# Shaping a nanobody against a PaaI family thioesterase

The target is a PaaI family thioesterase from Bacillota. The nanobody's site on it consists mostly of loops, with one glutamate contributed by a helix.

Target sequence: MPNIEKLKQFFAKDLFALSLGIEIVDIKEHQATCELILKETHYNAGGSVQGGVLFTLGDFAFAVASNSAGFLTVSLNNTISYFSPPKGNKLTATATRLNSTKRTCIYEVSLLDTYDTLVAKMTVTGYIKDIPLDVV

Starting nanobody: EVQLVESGGGLVQAGGSLRLSCAASGSISSVIEIGWYRQAPGKQRVVVASIDKDGDTGYSNSVKGRFTISRDNAKNTVYLQMNSLKPEDTAVYYCWLKRLSGIWYWGQGTQVTVSS

Modelled complex:
């Protein structure tokens, strides 16, 4: 079972994600849920949530879920589809593993707004390095 | 700055209806979303409903089919029609507004109490 406090300590070094206000809220076997409370710096000039904010939240959820298995894991490919503008002030990303080999993994990330509307979805291919992490 | 004034709260019996109003003052030319949150005693403030600049609405699952949000742009006012009220709808209802600059505004709240 992954240790959420150790994972929070490891990911506290990700100053970019911290600057956005991304928080880890749940970790399960091969699954992580992260959330972000929207603030003015997350919006583009047109008044929509920056697509990069959604991407970063989803990529962070993938990073938490994949690295929770105890080996350093990095993204090889990320594909995101944006379906609709988020409403409300909260975004939630849940990363769930679809498949894994010794060296690769594939995750699906669902991004929901305050009303639990699916506003974006990611597919992430990860590479599992032979480098252990102290997160279990 | 924008000021938000809620009205229409009160005491109502279960199964009854209320209509909340939220009048916005000041500069609202850059409003991108306006709506309602509520806070029950001892609980966190949670979303109820909202409407964006394009007229698209969102409703929490607990109020879908019972509450209707609408907007009168000429009066800078948002309404929440609350039908089939239940005791669990008892809360302070806050109007909130999101401007183009991303700044959020909150009203002072109006109490809704639903007796069984």
């Amino acid at each position: 079972m992954p240790n959420i406090e150790k994972l929070k300590q490891f990911f506290a070094k990700d100053l970019f994600a911290l600057s956005l206000g991304i928080e880890i809220v749940d970790i399960k076997e091969h699954q992580a849920t992260c959330e972000l409370i929207l603030k003015e710096t997350h919006y583009n000039a047109g008044g929509s949530v920056q697509g990069g904010v959604l991407f970063t939240l989803g990529d962070f959820a993938f990073a938490v879920a994949s690295n929770s298995a105890g080996f350093l894991t990095v993204s090889l490919n990320n594909t995101i589809s944006y379906f609709s503008p988020p409403k409300g002030n909260k975004l939630t990303a849940t990363a769930t593993r679809l498949n894994s080999t010794k060296r690769t993994c594939i995750y699906e990330v669902s991004l929901l707004d305050t009303y639990d509307t699916l506003v974006a979805k990611m597919t992430v291919t990860g590479y599992i390095k032979d480098i252990p992490l102290d997160v279990v | 700055e924008v000021q938000l004034v809620e009205s229409g709260g009160g005491l109502v019996q279960a199964g009854g209806s209320l209509r909340l109003s939220c009048a916005a003052s000041g500069s609202i030319s850059s409003v991108i979303e306006i709506g309602w949150y509520r806070q029950a005693p001892g609980k966190q403030r949670v979303v109820v409903a909202s409407i964006d600049k394009d007229g698209d609405t969102g409703y929490s699952n607990s109020v879908k089919g019972r509450f209707t949000i609408s907007r009168d742009n000429a009066k800078n006012t948002v309404y929440l029609q609350m039908n089939s009220l239940k005791p669990e709808d008892t809360a302070v209802y806050y109007c909130w507004l999101k401007r183009l600059s991303g700044i959020w505004y909150w009203g002072q709240g109006t109490q809704v109490t639903v007796s069984s």

All structures and binding outcomes here are computed predictions, and none has been measured. Numbering is sequential along each chain and follows no antibody scheme. Residues belong to the nanobody unless marked as the target's.

## CDR2 and target Y115

Q: Trial 1 makes S50→G in CDR2, where serine hydrogen-bonds to target Y115 through both backbone and side chain. True or false: compared with the starting design, this changes predicted binding very little.

A: False; predicted binding deteriorates, and the start remains the current lead. Glycine keeps only the backbone bond, while W104 shifts from target G88 to target K39. The missing hydroxyl probably explains the loss.

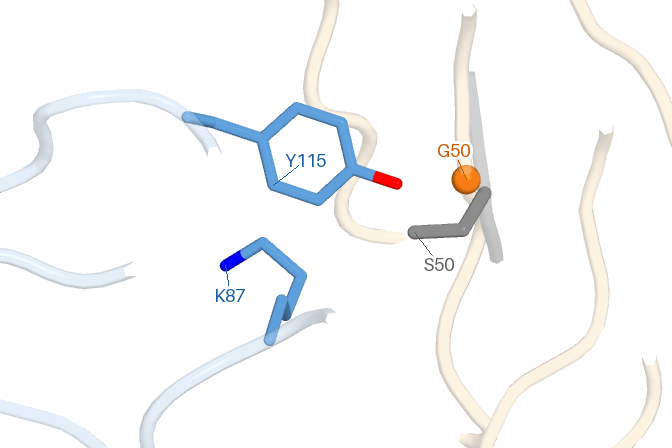
S50→G beside target K87 and Y115, with the old side chain in gray, the new residue in orange and target residues in blue. These views use one predicted model apiece and draw its polar contacts as dashes; a bond that most other predictions lack is treated as absent in the text.

## CDR3, CDR1 and the glycine-containing loops

Q: Trial 2 pairs L100→F with W104→Q in CDR3. L100 rests against target G46 and G47, and W104 against target G88 and N89. Is it true that predicted binding would be unaffected?

A: No, it rises, and this design becomes the current lead. F100 covers the same glycines, whose exposed backbone may suit a flat ring, and Q104 hydrogen-bonds to the backbone of target L38. Framework Y37 engages target N89 more fully, and the G58 backbone bonds to target Y115. Neither change can be credited alone.

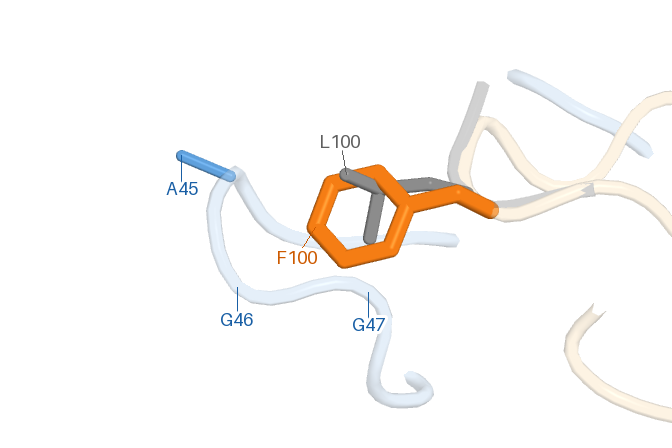
L100→F beside target A45, G46 and G47.

Q: Trial 3 combines E33→Q and F100→H. E33, in CDR1, lies against target K87 and hydrogen-bonds to the backbone of target G88; F100 covers target G46 and G47. Is the pair tolerated without loss of predicted affinity?

A: No, predicted affinity falls sharply, and the current lead stays. The variant cannot be placed reliably on the target, so its contacts are unknown. Removing a negative charge beside a lysine could hurt, as could the more polar ring.

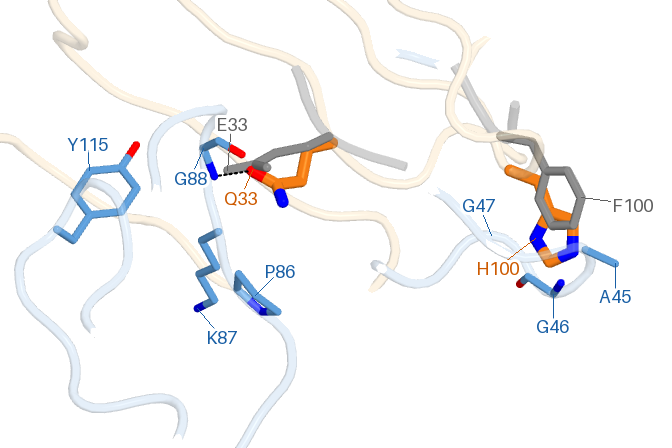
F100→H and E33→Q with target G46, G47, K87 and G88.

Q: Trial 4 makes W96→N and S101→V in CDR3. W96 contacts target G88 and N89, while S101 only grazes target E40 and Y43. Any predicted binding penalty?

A: Yes, a large one, and both changes are dropped. No dependable binding geometry emerges. Losing tryptophan's broad surface is a plausible cause, although valine may contribute.

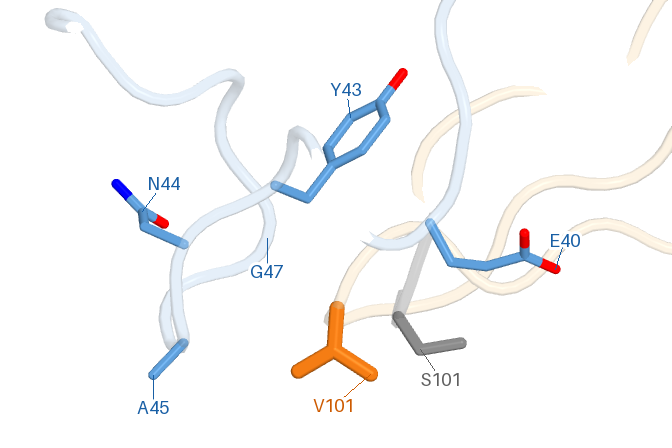
S101→V near target E40 and Y43.

Q: Trial 5 tries W96→Y with I103→N. W96 sits on target G88 and N89, and I103, also in CDR3, on target E40. True or false: predicted binding differs very little from the current lead's.

A: False; it deteriorates greatly, and neither change is kept. Y96 only brushes target G88, and N103 scarcely reaches target E40. Y37 loses its hold on target N89, although K98 and Q104 gain hydrogen bonds there. The replacements appear to fit this surface less closely.

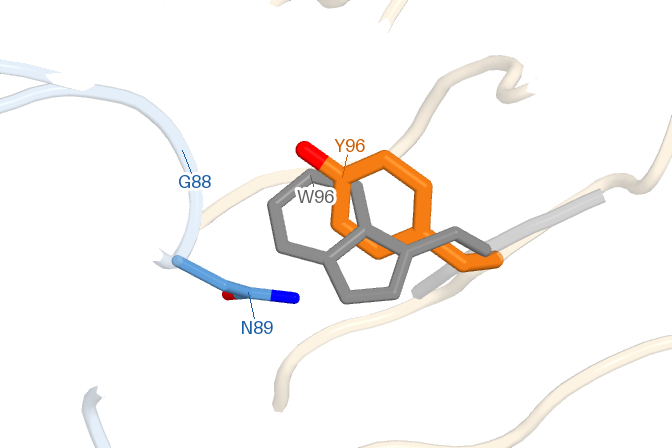
W96→Y beside target G88 and N89.

## Around target K87

Q: Trial 6 makes G58→D in CDR2, where glycine's backbone hydrogen-bonds to target Y115. Is it true that this would leave predicted binding unaffected?

A: No, predicted binding rises, and D58 joins the current lead. Aspartate keeps the backbone bond, nestles against target K87 and Y115, and forms a salt bridge with that lysine. Supplying a complementary charge where there was no side chain likely accounts for the gain.

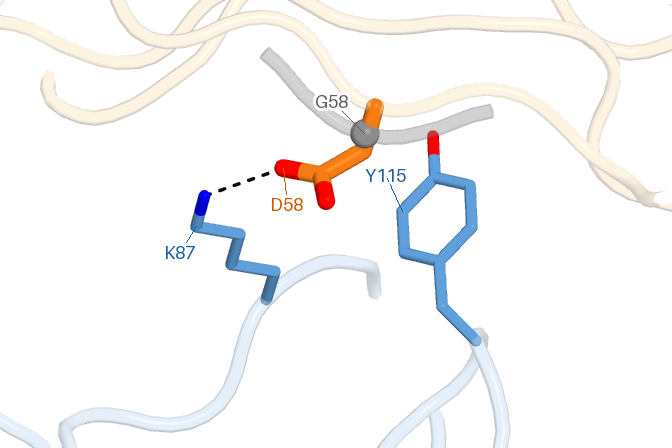
G58→D with target K87 and Y115.

Q: Trial 7 combines D58→E and W96→S. D58 pairs with target K87 and contacts target Y115; W96 lies over target G88 and N89. Are these changes tolerated without loss of modelled affinity?

A: No, the modelled loss is large, so the current lead stands. E58 keeps the salt bridge but loses the backbone bond to target Y115, and S96 makes no lasting contact. Y37 and Q104 lose their bonds to the target backbone. Tryptophan's removal is the stronger suspect, though it is not isolated.

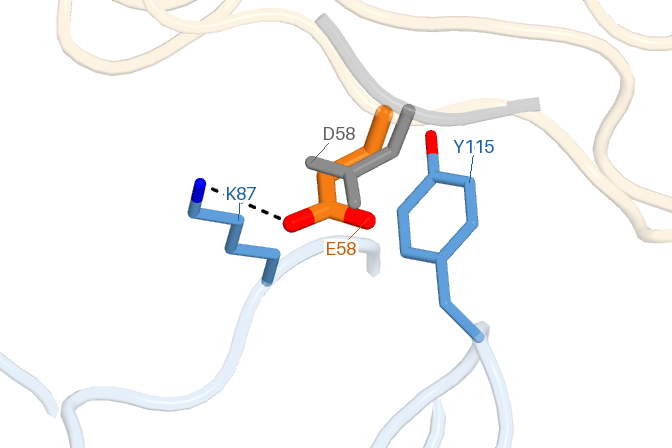
D58→E with target K87 and Y115.

Q: Trial 8 tests E33→Q alone. The glutamate touches target K87 and hydrogen-bonds to the backbone of target G88. Any predicted binding penalty?

A: Yes, a heavy one, and E33 stays. Glutamine makes the same contacts, so these do not explain the result. The likely difference is charge, since glutamate can attract a nearby lysine even without a direct salt bridge.

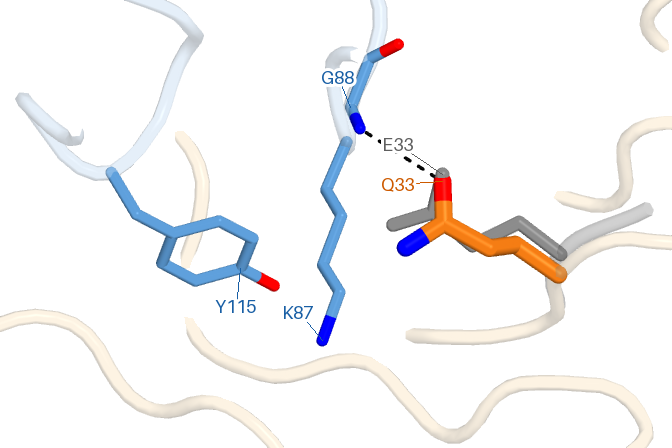
E33→Q among target K87, G88 and Y115.

## Around target Y43 and E40

Q: Trial 9 makes K98→L in CDR3. Lysine lies along target Y43 and hydrogen-bonds to both it and the backbone of target G88. True or false: this changes predicted binding very little.

A: False; predicted binding deteriorates severely, and K98 is retained. The variant has no reliable placement. Leucine's side chain cannot form hydrogen bonds, so it presumably fails to link the two target loops.

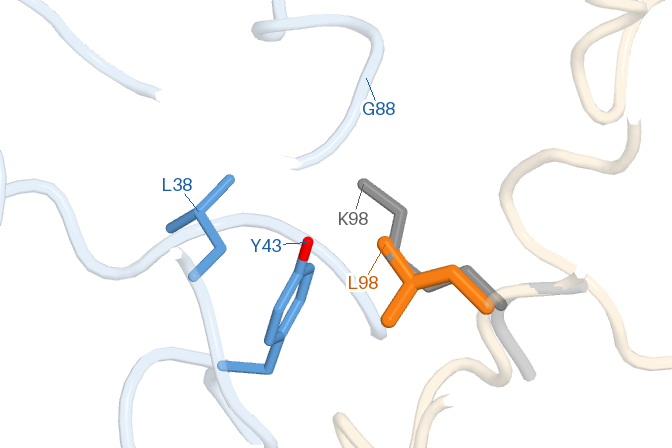
K98→L, laid onto the earlier design's pose, with target L38, Y43 and G88.

Q: Trial 10 pairs I32→T with Q104→F. I32, in CDR1, leans on target Y43, and Q104 bonds to the backbone of target L38. Would predicted binding be unaffected?

A: No, it drops steeply, and the current lead is unchanged. The modelled arrangement is too uncertain to interpret. Threonine offers less nonpolar surface and phenylalanine lacks glutamine's hydrogen-bonding amide; either could matter.

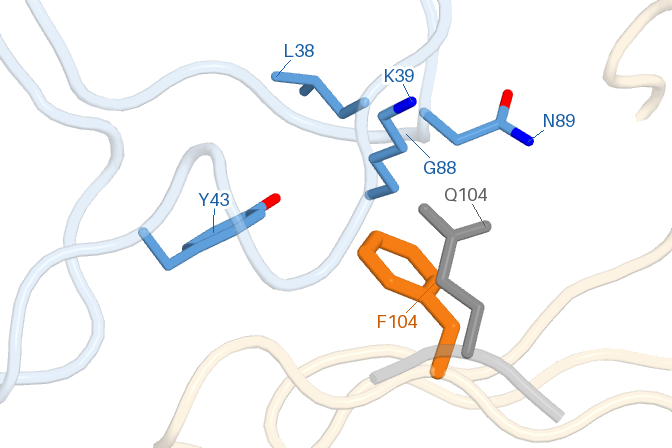
Q104→F near target L38, K39, Y43, G88 and N89.

Q: Trial 11 makes I32→L and I103→R. These isoleucines contact target Y43 and target E40, respectively. Is the pair tolerated without loss of predicted affinity?

A: Yes, and predicted affinity even improves, so both enter the current lead. L32 lightly touches target Y43 and G47, R103 rests on target E40, and S101 gains a hydrogen bond to that glutamate. A positive charge near the acid may help, but no salt bridge appears, and the two changes' effects cannot be separated.

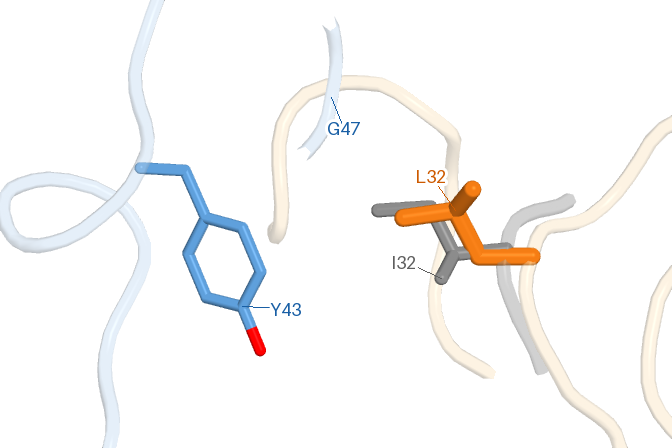
I32→L beside target Y43 and G47.

Q: Trial 12 combines K98→M and F100→T. K98 links target Y43 and G88, while F100 covers target G46 and G47. Any penalty in computed binding?

A: Yes, a large one, and both are discarded. The nanobody adopts a different pose, with M98 against target T104 and T125, and T100 just reaching target L76. Losing lysine's hydrogen bonds and the ring together probably undermines the original arrangement.

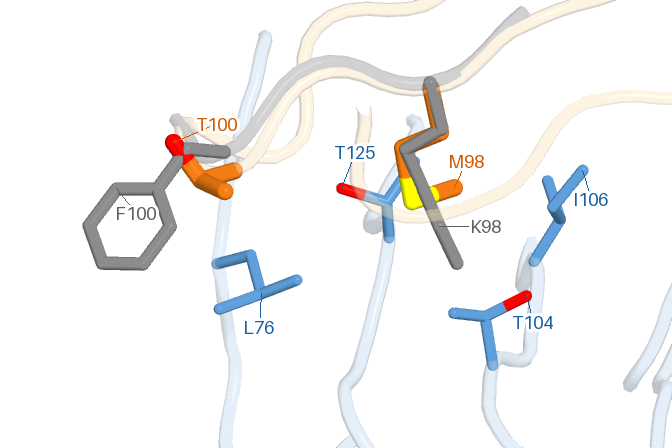
K98→M and F100→T, with the old binder laid onto the new pose, near target L76, T104, I106 and T125.

## The charged flanks: target K87 and E40

Q: Trial 13 makes D58→M and G102→Y. D58 forms a salt bridge with target K87 and touches target Y115; G102, in CDR3, skims target K39, E40 and Y43. True or false: predicted binding changes very little.

A: False; it deteriorates greatly, and the current lead holds. M58 contacts only target Y115. Y102 presses against target E40, Y43, N44 and G47, and R103 gains a salt bridge to target E40. However, F100 leaves the target glycines and S101 loses its hydrogen bond. The new contacts apparently cannot offset these losses and the missing charge at 58.

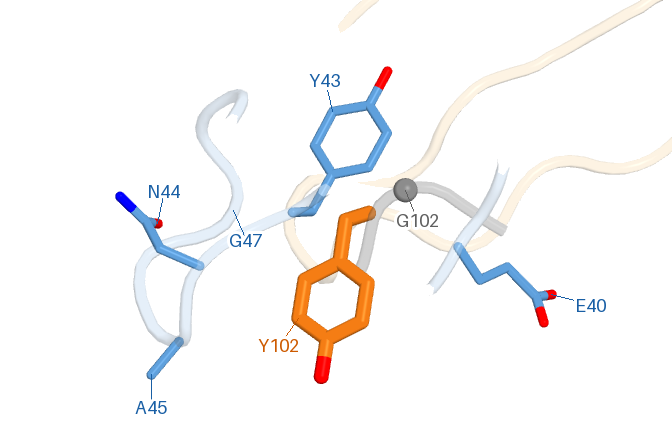
G102→Y among target E40, Y43, N44 and G47.

Q: Trial 14 makes D58→W alone, replacing the aspartate that meets target K87 and Y115. Is it true that predicted binding would be unaffected?

A: No, it drops, and D58 stays. Tryptophan lies against target Y115 but gives up the salt bridge. E33 and S50 add contacts with that tyrosine, and Q104 with target N89, while Y37 and S50 each lose a backbone-mediated hydrogen bond. Charge seems more valuable here than bulk.

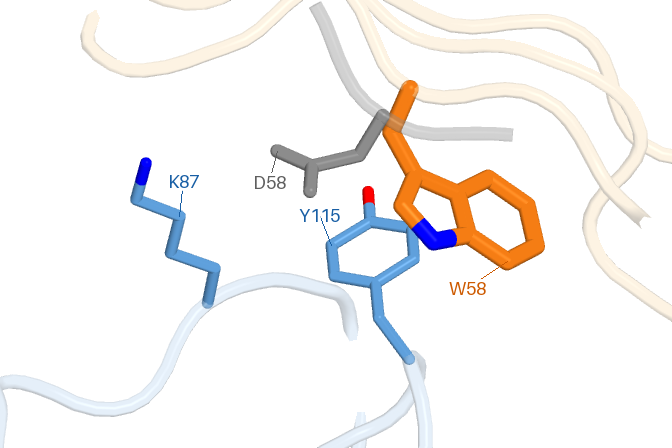
D58→W with target K87 and Y115.

Q: Trial 15 pairs S101→N with Q104→I. S101 hydrogen-bonds to target E40, and Q104 to the backbone of target L38. Are these tolerated without loss of predicted affinity?

A: No, predicted affinity falls, and neither is kept. N101 preserves the bond to target E40 and adds packing, whereas I104 trades its bond for contact with target N89. That trade is the likelier cause, though untested alone.

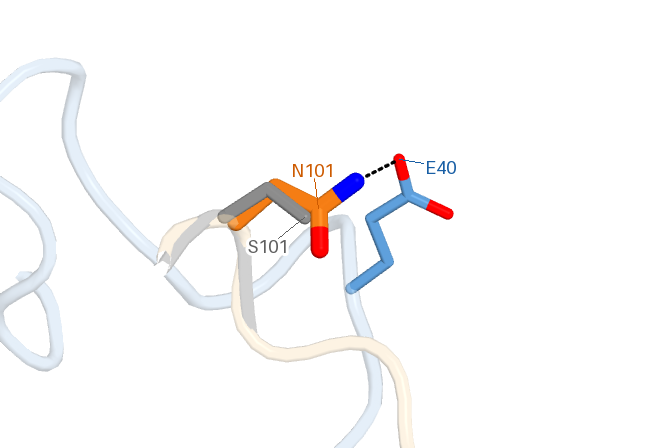
S101→N beside target E40.

## The whole interface

The best design comes from trial 11 and is predicted to bind far better than the start. It carries I32→L, G58→D, L100→F, I103→R and W104→Q.

Final nanobody: EVQLVESGGGLVQAGGSLRLSCAASGSISSVLEIGWYRQAPGKQRVVVASIDKDGDTDYSNSVKGRFTISRDNAKNTVYLQMNSLKPEDTAVYYCWLKRFSGRQYWGQGTQVTVSS

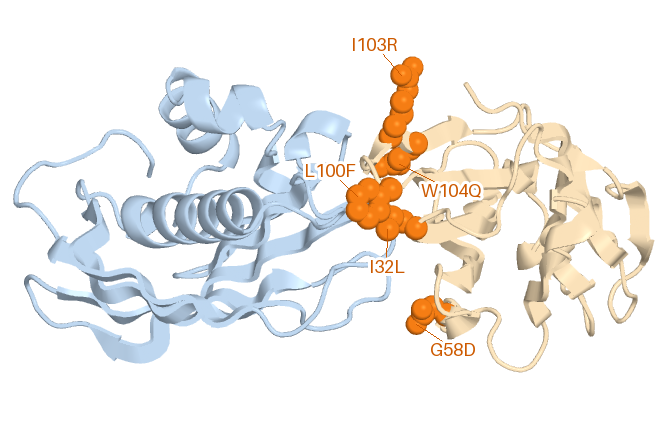
The final complex, with the target in pale blue, the nanobody in pale orange and side chains differing from the start as orange spheres.

The predictions favor acidic side chains around target K87: E33 and D58, alongside D52, whose salt bridge is untested. They also favor serine at 50 for bonding to target Y115, and lysine at 98 for linking target Y43 and G88. Framework Y37 and V47, never varied, meet target N89 and target T114 and Y115, respectively.

Paired changes give less certain support for tryptophan at 96 and phenylalanine at 100 over the target's glycines, glutamine at 104 for the backbone of target L38, leucine at 32, and arginine at 103 with S101 near target E40.

The predictions argue against removing the charges at 33, 58 or 98, and more tentatively against shrinking W96 or making 104 nonpolar. Extra contacts appear to be a poor exchange when they cost an existing charge pair or hydrogen bond.